Mutating a minibinder against a DUF2452 protein

The target is a DUF2452 domain-containing protein from Methylotuvimicrobium.

Target sequence: MSSHGQSPNPQGKGLLPVLDALYSVTRGLNVPAKPLNRIADELFTSLFVLSSAIKFKPVLGQCYWLYRKPDGYRLSLIAPEQWPEAQSGLYVGQCELQNDLTWSLELSEGCLGNSVLMVEIARQREDFDRQLQVVDCIEDALPTYSETLPFYARVLASGLACSLGQSMYKRGITGLSYNQIQRREIANL

Starting binder sequence: DRSEAVRKIVEILESLEEEEFEELAELLEEYFEEHGANPIALRAVRMARELKRKGDEAEYAAFMLINLLSSENSAELLEYLREKARR

Computed backbone of the complex, before any changes:
């Protein structure tokens, strides 16, 4: 038995160099203190993209393309110019998984000119805004972890909640309702 | 430079034995449980533990640790962790 060794770090004795390295890397970086309207826009956009069918591992900083088919929205690795039109469905816009684990979405000209799609998206935003305004604490609007979801759905939703939750914390608005935050942001003139 | 910070934290996490990472994560959980005003931070630590075990998700774990460590009062957290690590 050559292994007389204890665990590599009994009671954390070996962690001091690791802690110093982590703080050295993170010193000077800041989680953005985002105003409520920016948090709401990013949360809605991210939830909208995450409600689509995603059948691949998204990569930070990469672009993907969102399509509307009769059975719902789908996120694809394939750009609209690379599909036969009959197979792609209606092109909604270009997405990016950003380095803070939020999603961006740039709506296509075709989507912007499609009144049926735009009404559908607007209704979803109105429903989101209503939910945001009725939660007791703003962080309750963040997605909850669910073990019943597929792994990447859990990971993406959890990353989003972590990112915007830390922005809420850094902004000092955790524990406050939407209306309380609105009053505070108006008073910051 | 945030992308560079993510890259460096991924290197640190990948250099750790699984027991070392678990000890770090346990100390962070203890801190946020004892200072219980920040349930978002506690959730972030727990997810980072799960992502580290999955290997391929080290970037997401690094991102969550960056957000956590950048949003807290680093002097108080660091002293707590150093004190616990010496025991």
């Amino acid at each position: 038995m050559s292994s007389h060794g204890q665990s590599p770090n009994p009671q954390g004795k070996g962690l001091l160099p690791v802690l110093d390295a982590l703080y050295s890397v993170t010193r000077g970086l800041n989680v953005p203190a985002k105003p409520l309207n920016r948090i709401a826009d990013e949360l809605f956009t991210s939830l909208f993209v995450l409600s689509s069918a995603i059948k691949f591992k998204p990569v930070l900083g990469q672009c993907y393309w969102l399509y509307r088919k009769p059975d719902g929205y789908r996120l694809s690795l394939i750009a609209p110019e690379q599909w036969p039109e009959a197979q792609s469905g209606l092109y909604v816009g270009q997405c990016e998984l950003q380095n803070d684990l939020t999603w961006s979405l740039e709506l296509s000209e075709g989507c912007l000119g499609n009144s049926v799609l735009m009404v559908e998206i607007a209704r979803q935003r109105e429903d989101f805004d209503r939910q945001l305004q009725v939660v007791d604490c703003i962080e309750d609007a963040l997605p909850t972890y669910s073990e019943t979801l597929p792994f990447y759905a859990r990971v993406l939703a959890s990353g989003l909640a972590c990112s915007l939750g830390q922005s809420m914390y850094k902004r000092g608005i955790t524990g406050l309702s939407y209306n309380q935050i609105q009053r505070r942001e108006i008073a910051n003139l | 430079d945030r992308s560079e910070a993510v890259r460096k934290i991924v290197e640190i996490l990948e250099s750790l034995e699984e027991e070392e990472f678990e000890e770090l994560a346990e100390l962070l959980e203890e801190y946020f449980e004892e200072h219980g005003a920040n349930p978002i931070a506690l959730r972030a630590v727990r997810m980072a533990r799960e992502l580290k075990r999955k290997g391929d998700e080290a970037e997401y774990a690094a991102f969550m640790l960056i957000n956590l460590l950048s949003s807290e009062n680093s002097a108080e957290l660091l002293e707590y962790l150093r004190e616990k690590a010496r025991r």

All structures here are computed, and each effect on binding is a model's judgment of the predicted interface, not a measurement.

The first mutant, L24->G with L68->P, is predicted to bind far worse than the starting binder, which remains the parent sequence. Binder L24 rested on target L15 and binder L68 grazed target Q166; the mutant cannot be placed reliably. Both sites are helical, so glycine and proline probably destabilize the fold.

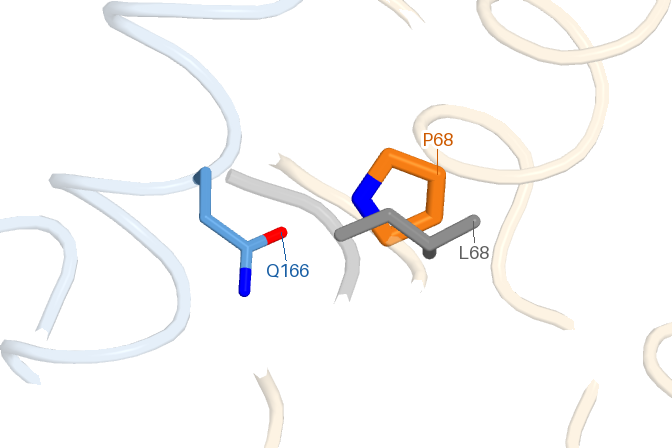
L68->P near target Q166, with the old side chain gray, the new one orange and the target blue. Here and below, any dashes link polar atoms that lie close in one sampled model; some don't hold up in repeat predictions, and the text doesn't count them.

Y60->M with M64->H is predicted to bind far better and becomes the parent sequence. In binder helix 4, M60 gives up tyrosine's hydrogen bond to the backbone of target P58 and lies against target K57, Y152 and V155. H64 hydrogen-bonds to target S158, a polar pairing that may suit this spot better than methionine. Neither mutation can be credited alone.

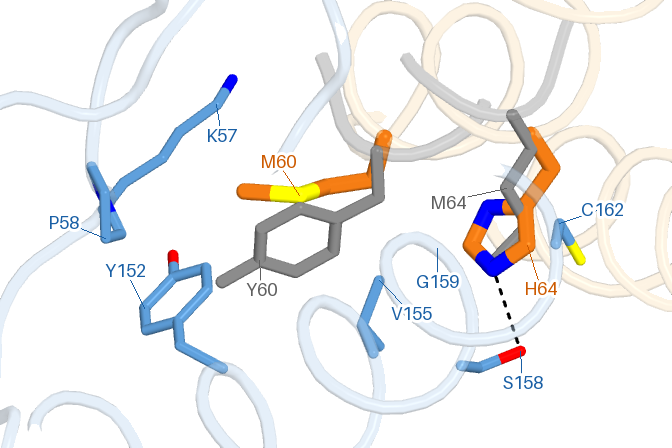
Y60->M and M64->H near target K57, V155 and S158, with the old binder superimposed on the new pose.

The calculation disfavors D1->G, A75->D and L78->F together. In helix 5, D75 trades packing against target Y23 and R27 for a hydrogen bond to Y23, while F78 keeps target L22 and Y23 but loses T26. Position 1 hardly meets the target either way.

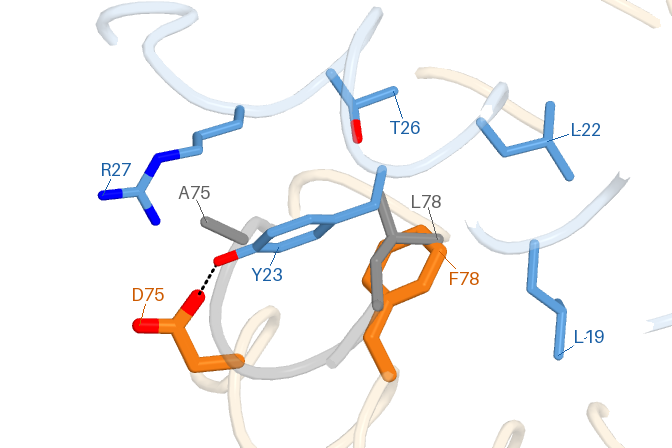
L78->F and A75->D beside target L22, Y23, T26 and R27.

With R2->L and N73->D, a much weaker binder is expected. Binder residue 2 moves from target V31 to L60 and N99, the pose shifts, and binder S3 loses its hydrogen bond to target N99. Residue 73 has no stable contact before or after, so disturbance of helix 1 is a plausible cause.

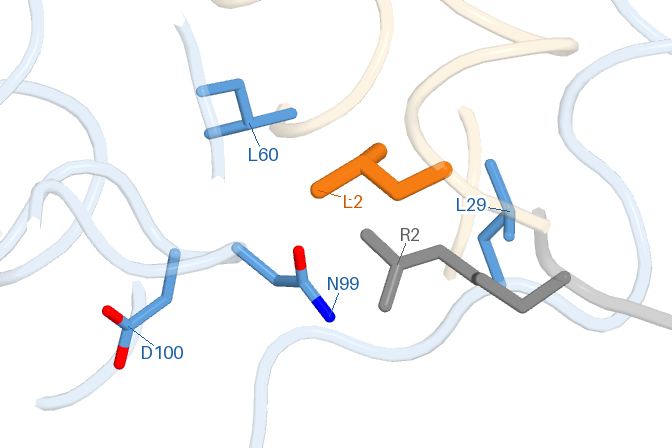
R2->L near target L60 and N99, with the old binder superimposed on the new pose.

L13->A with N67->D is strongly disfavored by the calculation. Binder N67 hydrogen-bonded to target S163, whereas the aspartate finds no lasting partner in a shifted pose. Residue 13 has no steady target contact, though shrinking it could loosen the binder's own core.

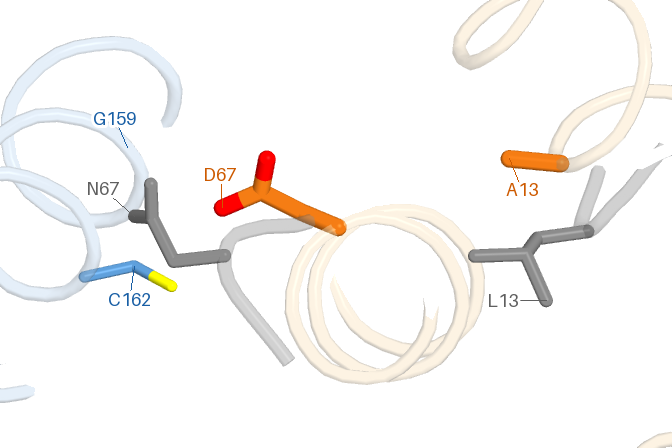
N67->D and L13->A with target G159 and C162, the old binder superimposed on the new pose.

The mutant carrying R2->H, L51->K and L78->N is predicted to bind far worse. Binder R2 touched target V31, L51 covered target F151 and V155, and L78 covered target L22, Y23 and T26. No dependable pose emerges, perhaps because polar side chains replace leucines at two largely hydrophobic patches.

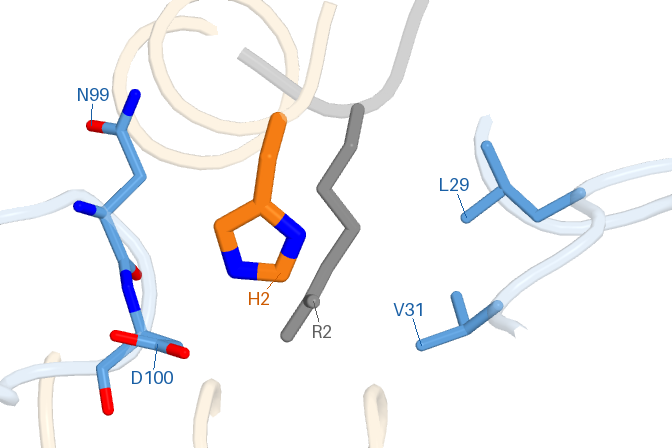
R2->H near target V31 and N99, with the mutant superimposed on the parent's pose.

S70->V, E72->S and L78->E are expected to give a much weaker binder. The pose shifts and V70 reaches target Y23, but loop residue 72 loses its salt bridge to target K170, and E78 retains only target Y23. A charge at 78 probably suits the patch around target L22 poorly.

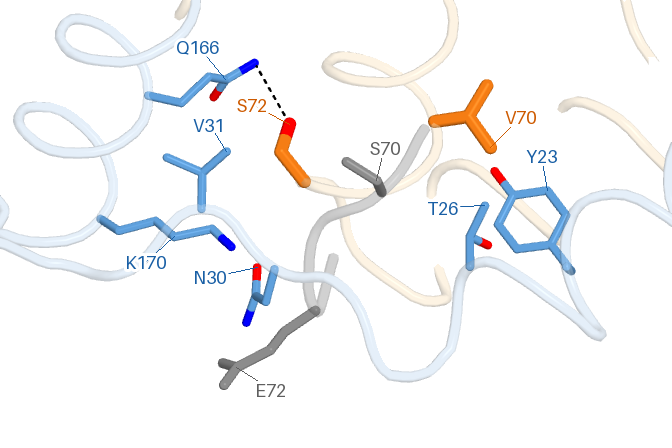
E72->S and S70->V near target Y23, V31, Q166 and K170, with the old binder superimposed on the new pose.

For A5->G with N38->L, the prediction is far worse binding. Glycine loosens helix 1's contact with target L29. In the binder's loop, leucine cannot make asparagine's hydrogen bond to target Q166 and instead meets target T174. Either loss could matter.

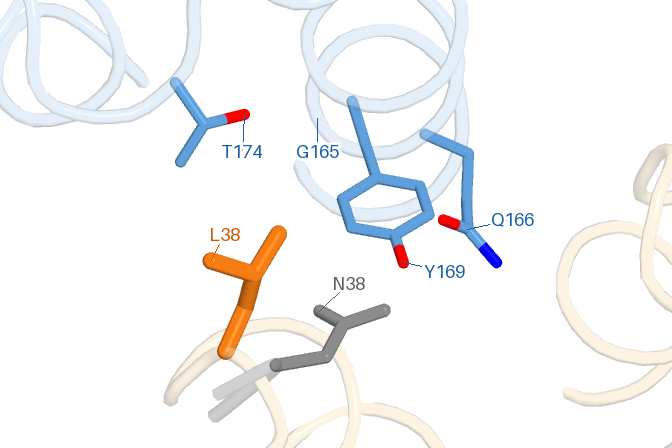
N38->L among target Q166, Y169 and T174.

The calculation strongly disfavors H64->N, L68->T and L69->Y, all in helix 4. As the pose shifts, N64 touches target C162 and lacks histidine's hydrogen bond to target S158, while T68 draws back from target Q166. Y69 extends from target L22 to Y23 and T26, apparently without compensating.

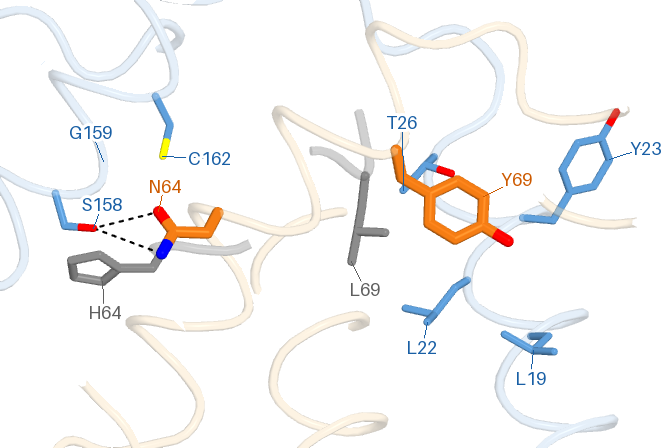
H64->N and L69->Y with target L22, Y23, S158 and C162.

S71->M, E72->T and L78->F are predicted to bind better, and this mutant becomes the parent sequence. The binder resettles, with M71 against target C162 and Q166, and F78 across target L19, L22 and Y23. The new packing may outweigh the salt bridge lost between binder E72 and target K170. L78->F also appeared in a disfavored mutant, so it does not guarantee a gain.

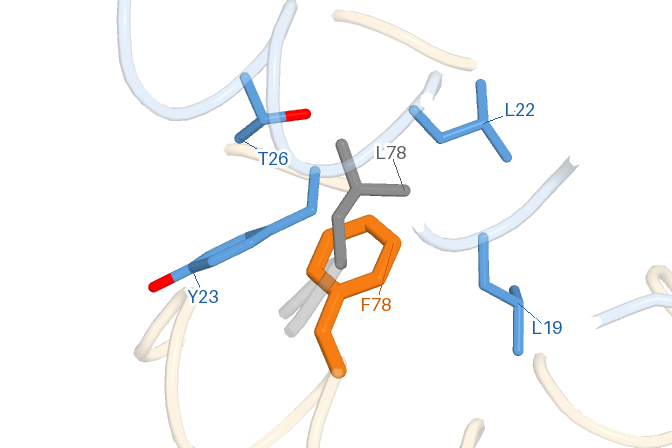
L78->F against target L19, L22, Y23 and T26.

R43->N, M60->F and N67->D yield what is expected to be a stronger binder, and all are carried forward. N43 in helix 3 meets target Y145. F60 keeps target L101 and V155 and adds K57 and L156, a mostly nonpolar surface likely to suit a ring. D67 now hydrogen-bonds to target Q166; it lacked a partner in the earlier mutant with L13->A, so its value may depend on its surroundings.

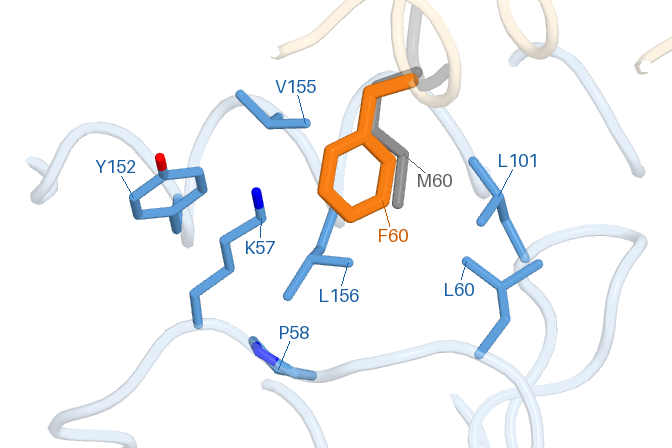
M60->F among target K57, L101, V155 and L156.

A5->T, E50->N and F63->Y together are predicted to bind worse. T5 fits more closely against target V25 and L29, and Y63 exchanges target N99 for L156 as the pose moves. Neutral N50 loses the salt bridge to target R154, a plausible cost that is not tested separately.

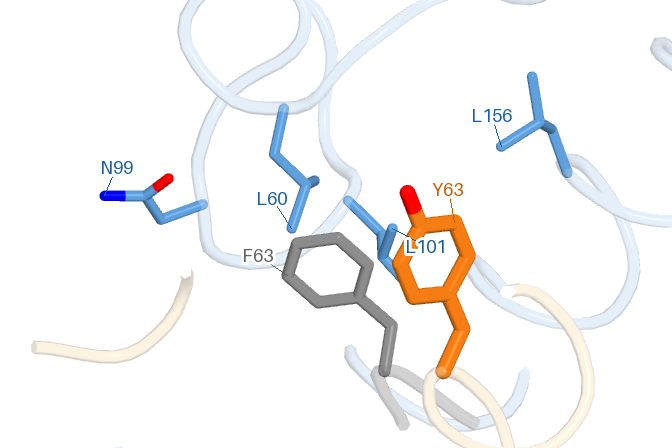
F63->Y beside target L60, N99, L101 and L156.

A weaker binder is expected from F63->M, L69->N and S70->W. M63 loses target N99, and N69 leaves target L22 while forming a hydrogen bond to target Q166. W70 lies along target G165, Q166 and Y169 and bonds to the backbone of C162. These added contacts do not explain the decline, though losing leucine's hydrophobic packing might.

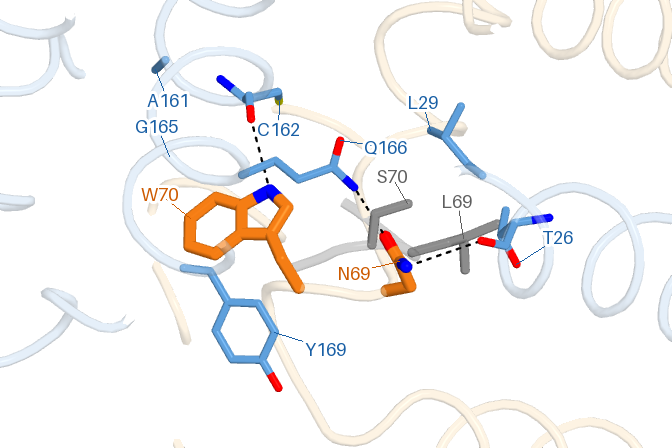
S70->W and L69->N near target T26, C162, Q166 and Y169.

The I40->A, R46->K and F63->N mutant is predicted to bind about as well as the parent sequence, which is retained. A40 keeps only target A161, N63 keeps only target L101, and K46 just brushes target Y145. The bulk of binder I40 and F63 thus seems dispensable here.

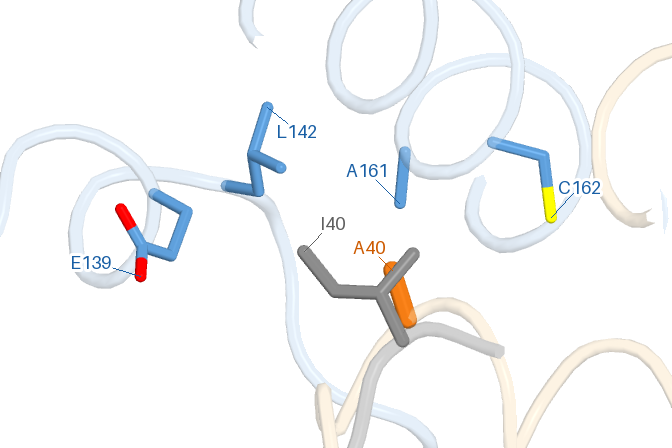
I40->A near target L142, A161 and C162.

D1->G, E20->Q and D56->G leave predicted binding essentially unchanged and are not kept. Both binder aspartates were marginal to the interface. Q20 in helix 2 reaches target K13 and hydrogen-bonds to the backbone of target G14, with no evident net benefit.

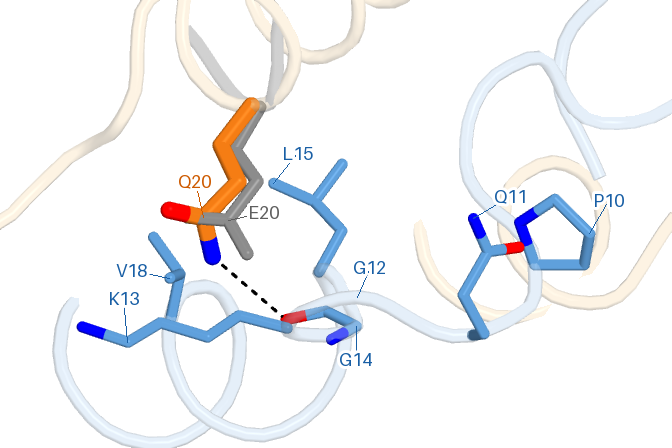
E20->Q beside target K13, G14 and L15.

The calculation neither favors nor disfavors L16->M, F63->N and N73->D, so the parent sequence stands. Binder M16 still rests on target V18, and D73 preserves a backbone hydrogen bond to target Y169. N63 again gives up target L60 and N99 at little apparent cost.

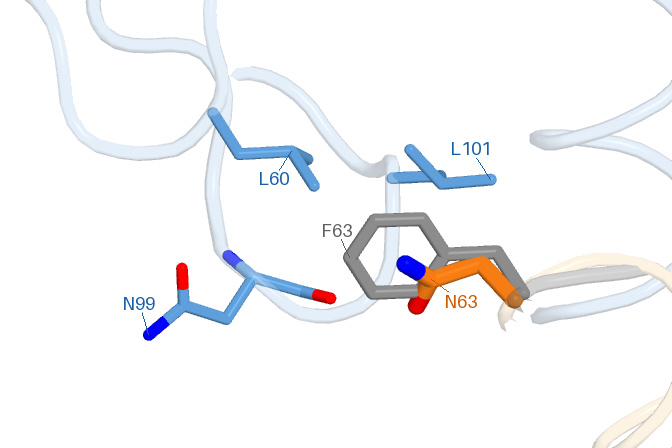
F63->N near target L60, N99 and L101.

With D1->M, R2->I and E57->W, the binder is predicted to bind worse. M1 makes no stable contact, and I2 loses arginine's hydrogen bond to the backbone of target N99. Binder W57 spreads over target K57, F151, Y152 and V155, but forfeits glutamate's salt bridge to K57 and hydrogen bond to Y152. Extra packing seems not to replace these polar links.

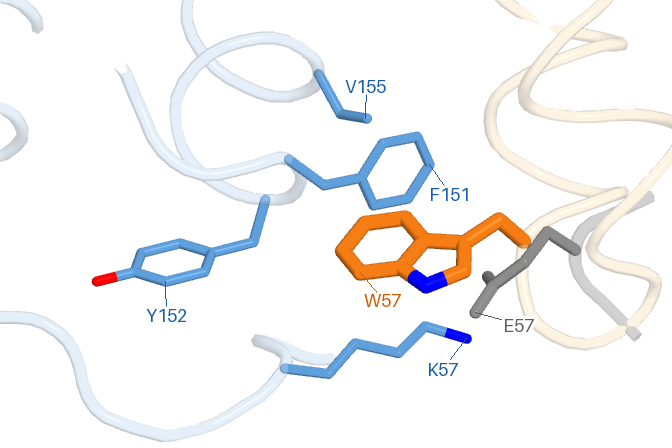
Binder E57->W among target K57, F151, Y152 and V155.

The best design overall differs from the start by R43->N, Y60->F, M64->H, N67->D, S71->M, E72->T and L78->F. It is predicted to bind far better than the starting binder, with a confidently modelled interface.

Final binder sequence: DRSEAVRKIVEILESLEEEEFEELAELLEEYFEEHGANPIALNAVRMARELKRKGDEAEFAAFHLIDLLSMTNSAELFEYLREKARR

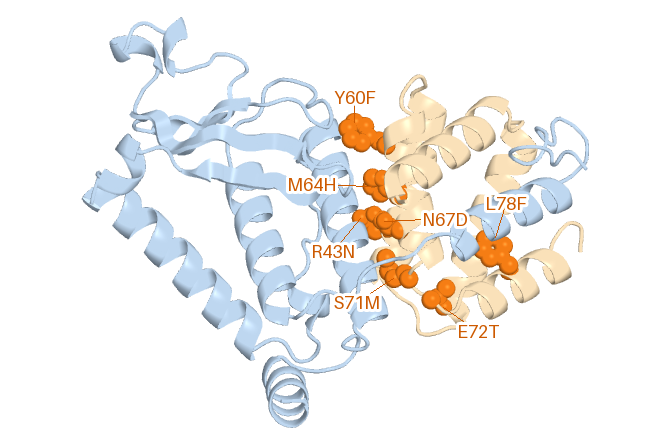
The final complex, with the target pale blue, the binder pale orange and the changed side chains as orange spheres.

The predictions favor a binder that covers two hydrophobic areas. Binder I9, I12, L24, L69, F78 and L81 line the target helix around L19, L22 and Y23, while binder M47, L51 and an aromatic F60 cover the region of target L101, F151, V155 and L156. Nearby, the favored design has histidine at 64 for target S158, aspartate at 67 for target Q166 and methionine at 71 for target C162. It also retains acids at 50 and 57 opposite target R154 and K57, and arginine at 2 for the backbone of target N99. Binder positions 40 and 63 appear to tolerate smaller side chains.

Because the mutations came in groups, these preferences are inferences. The calculations argue against glycine or proline within the binder's helices, polar or charged residues at 51 and 78, and giving up the polar links at 2, 50 and 57 in exchange for more packing.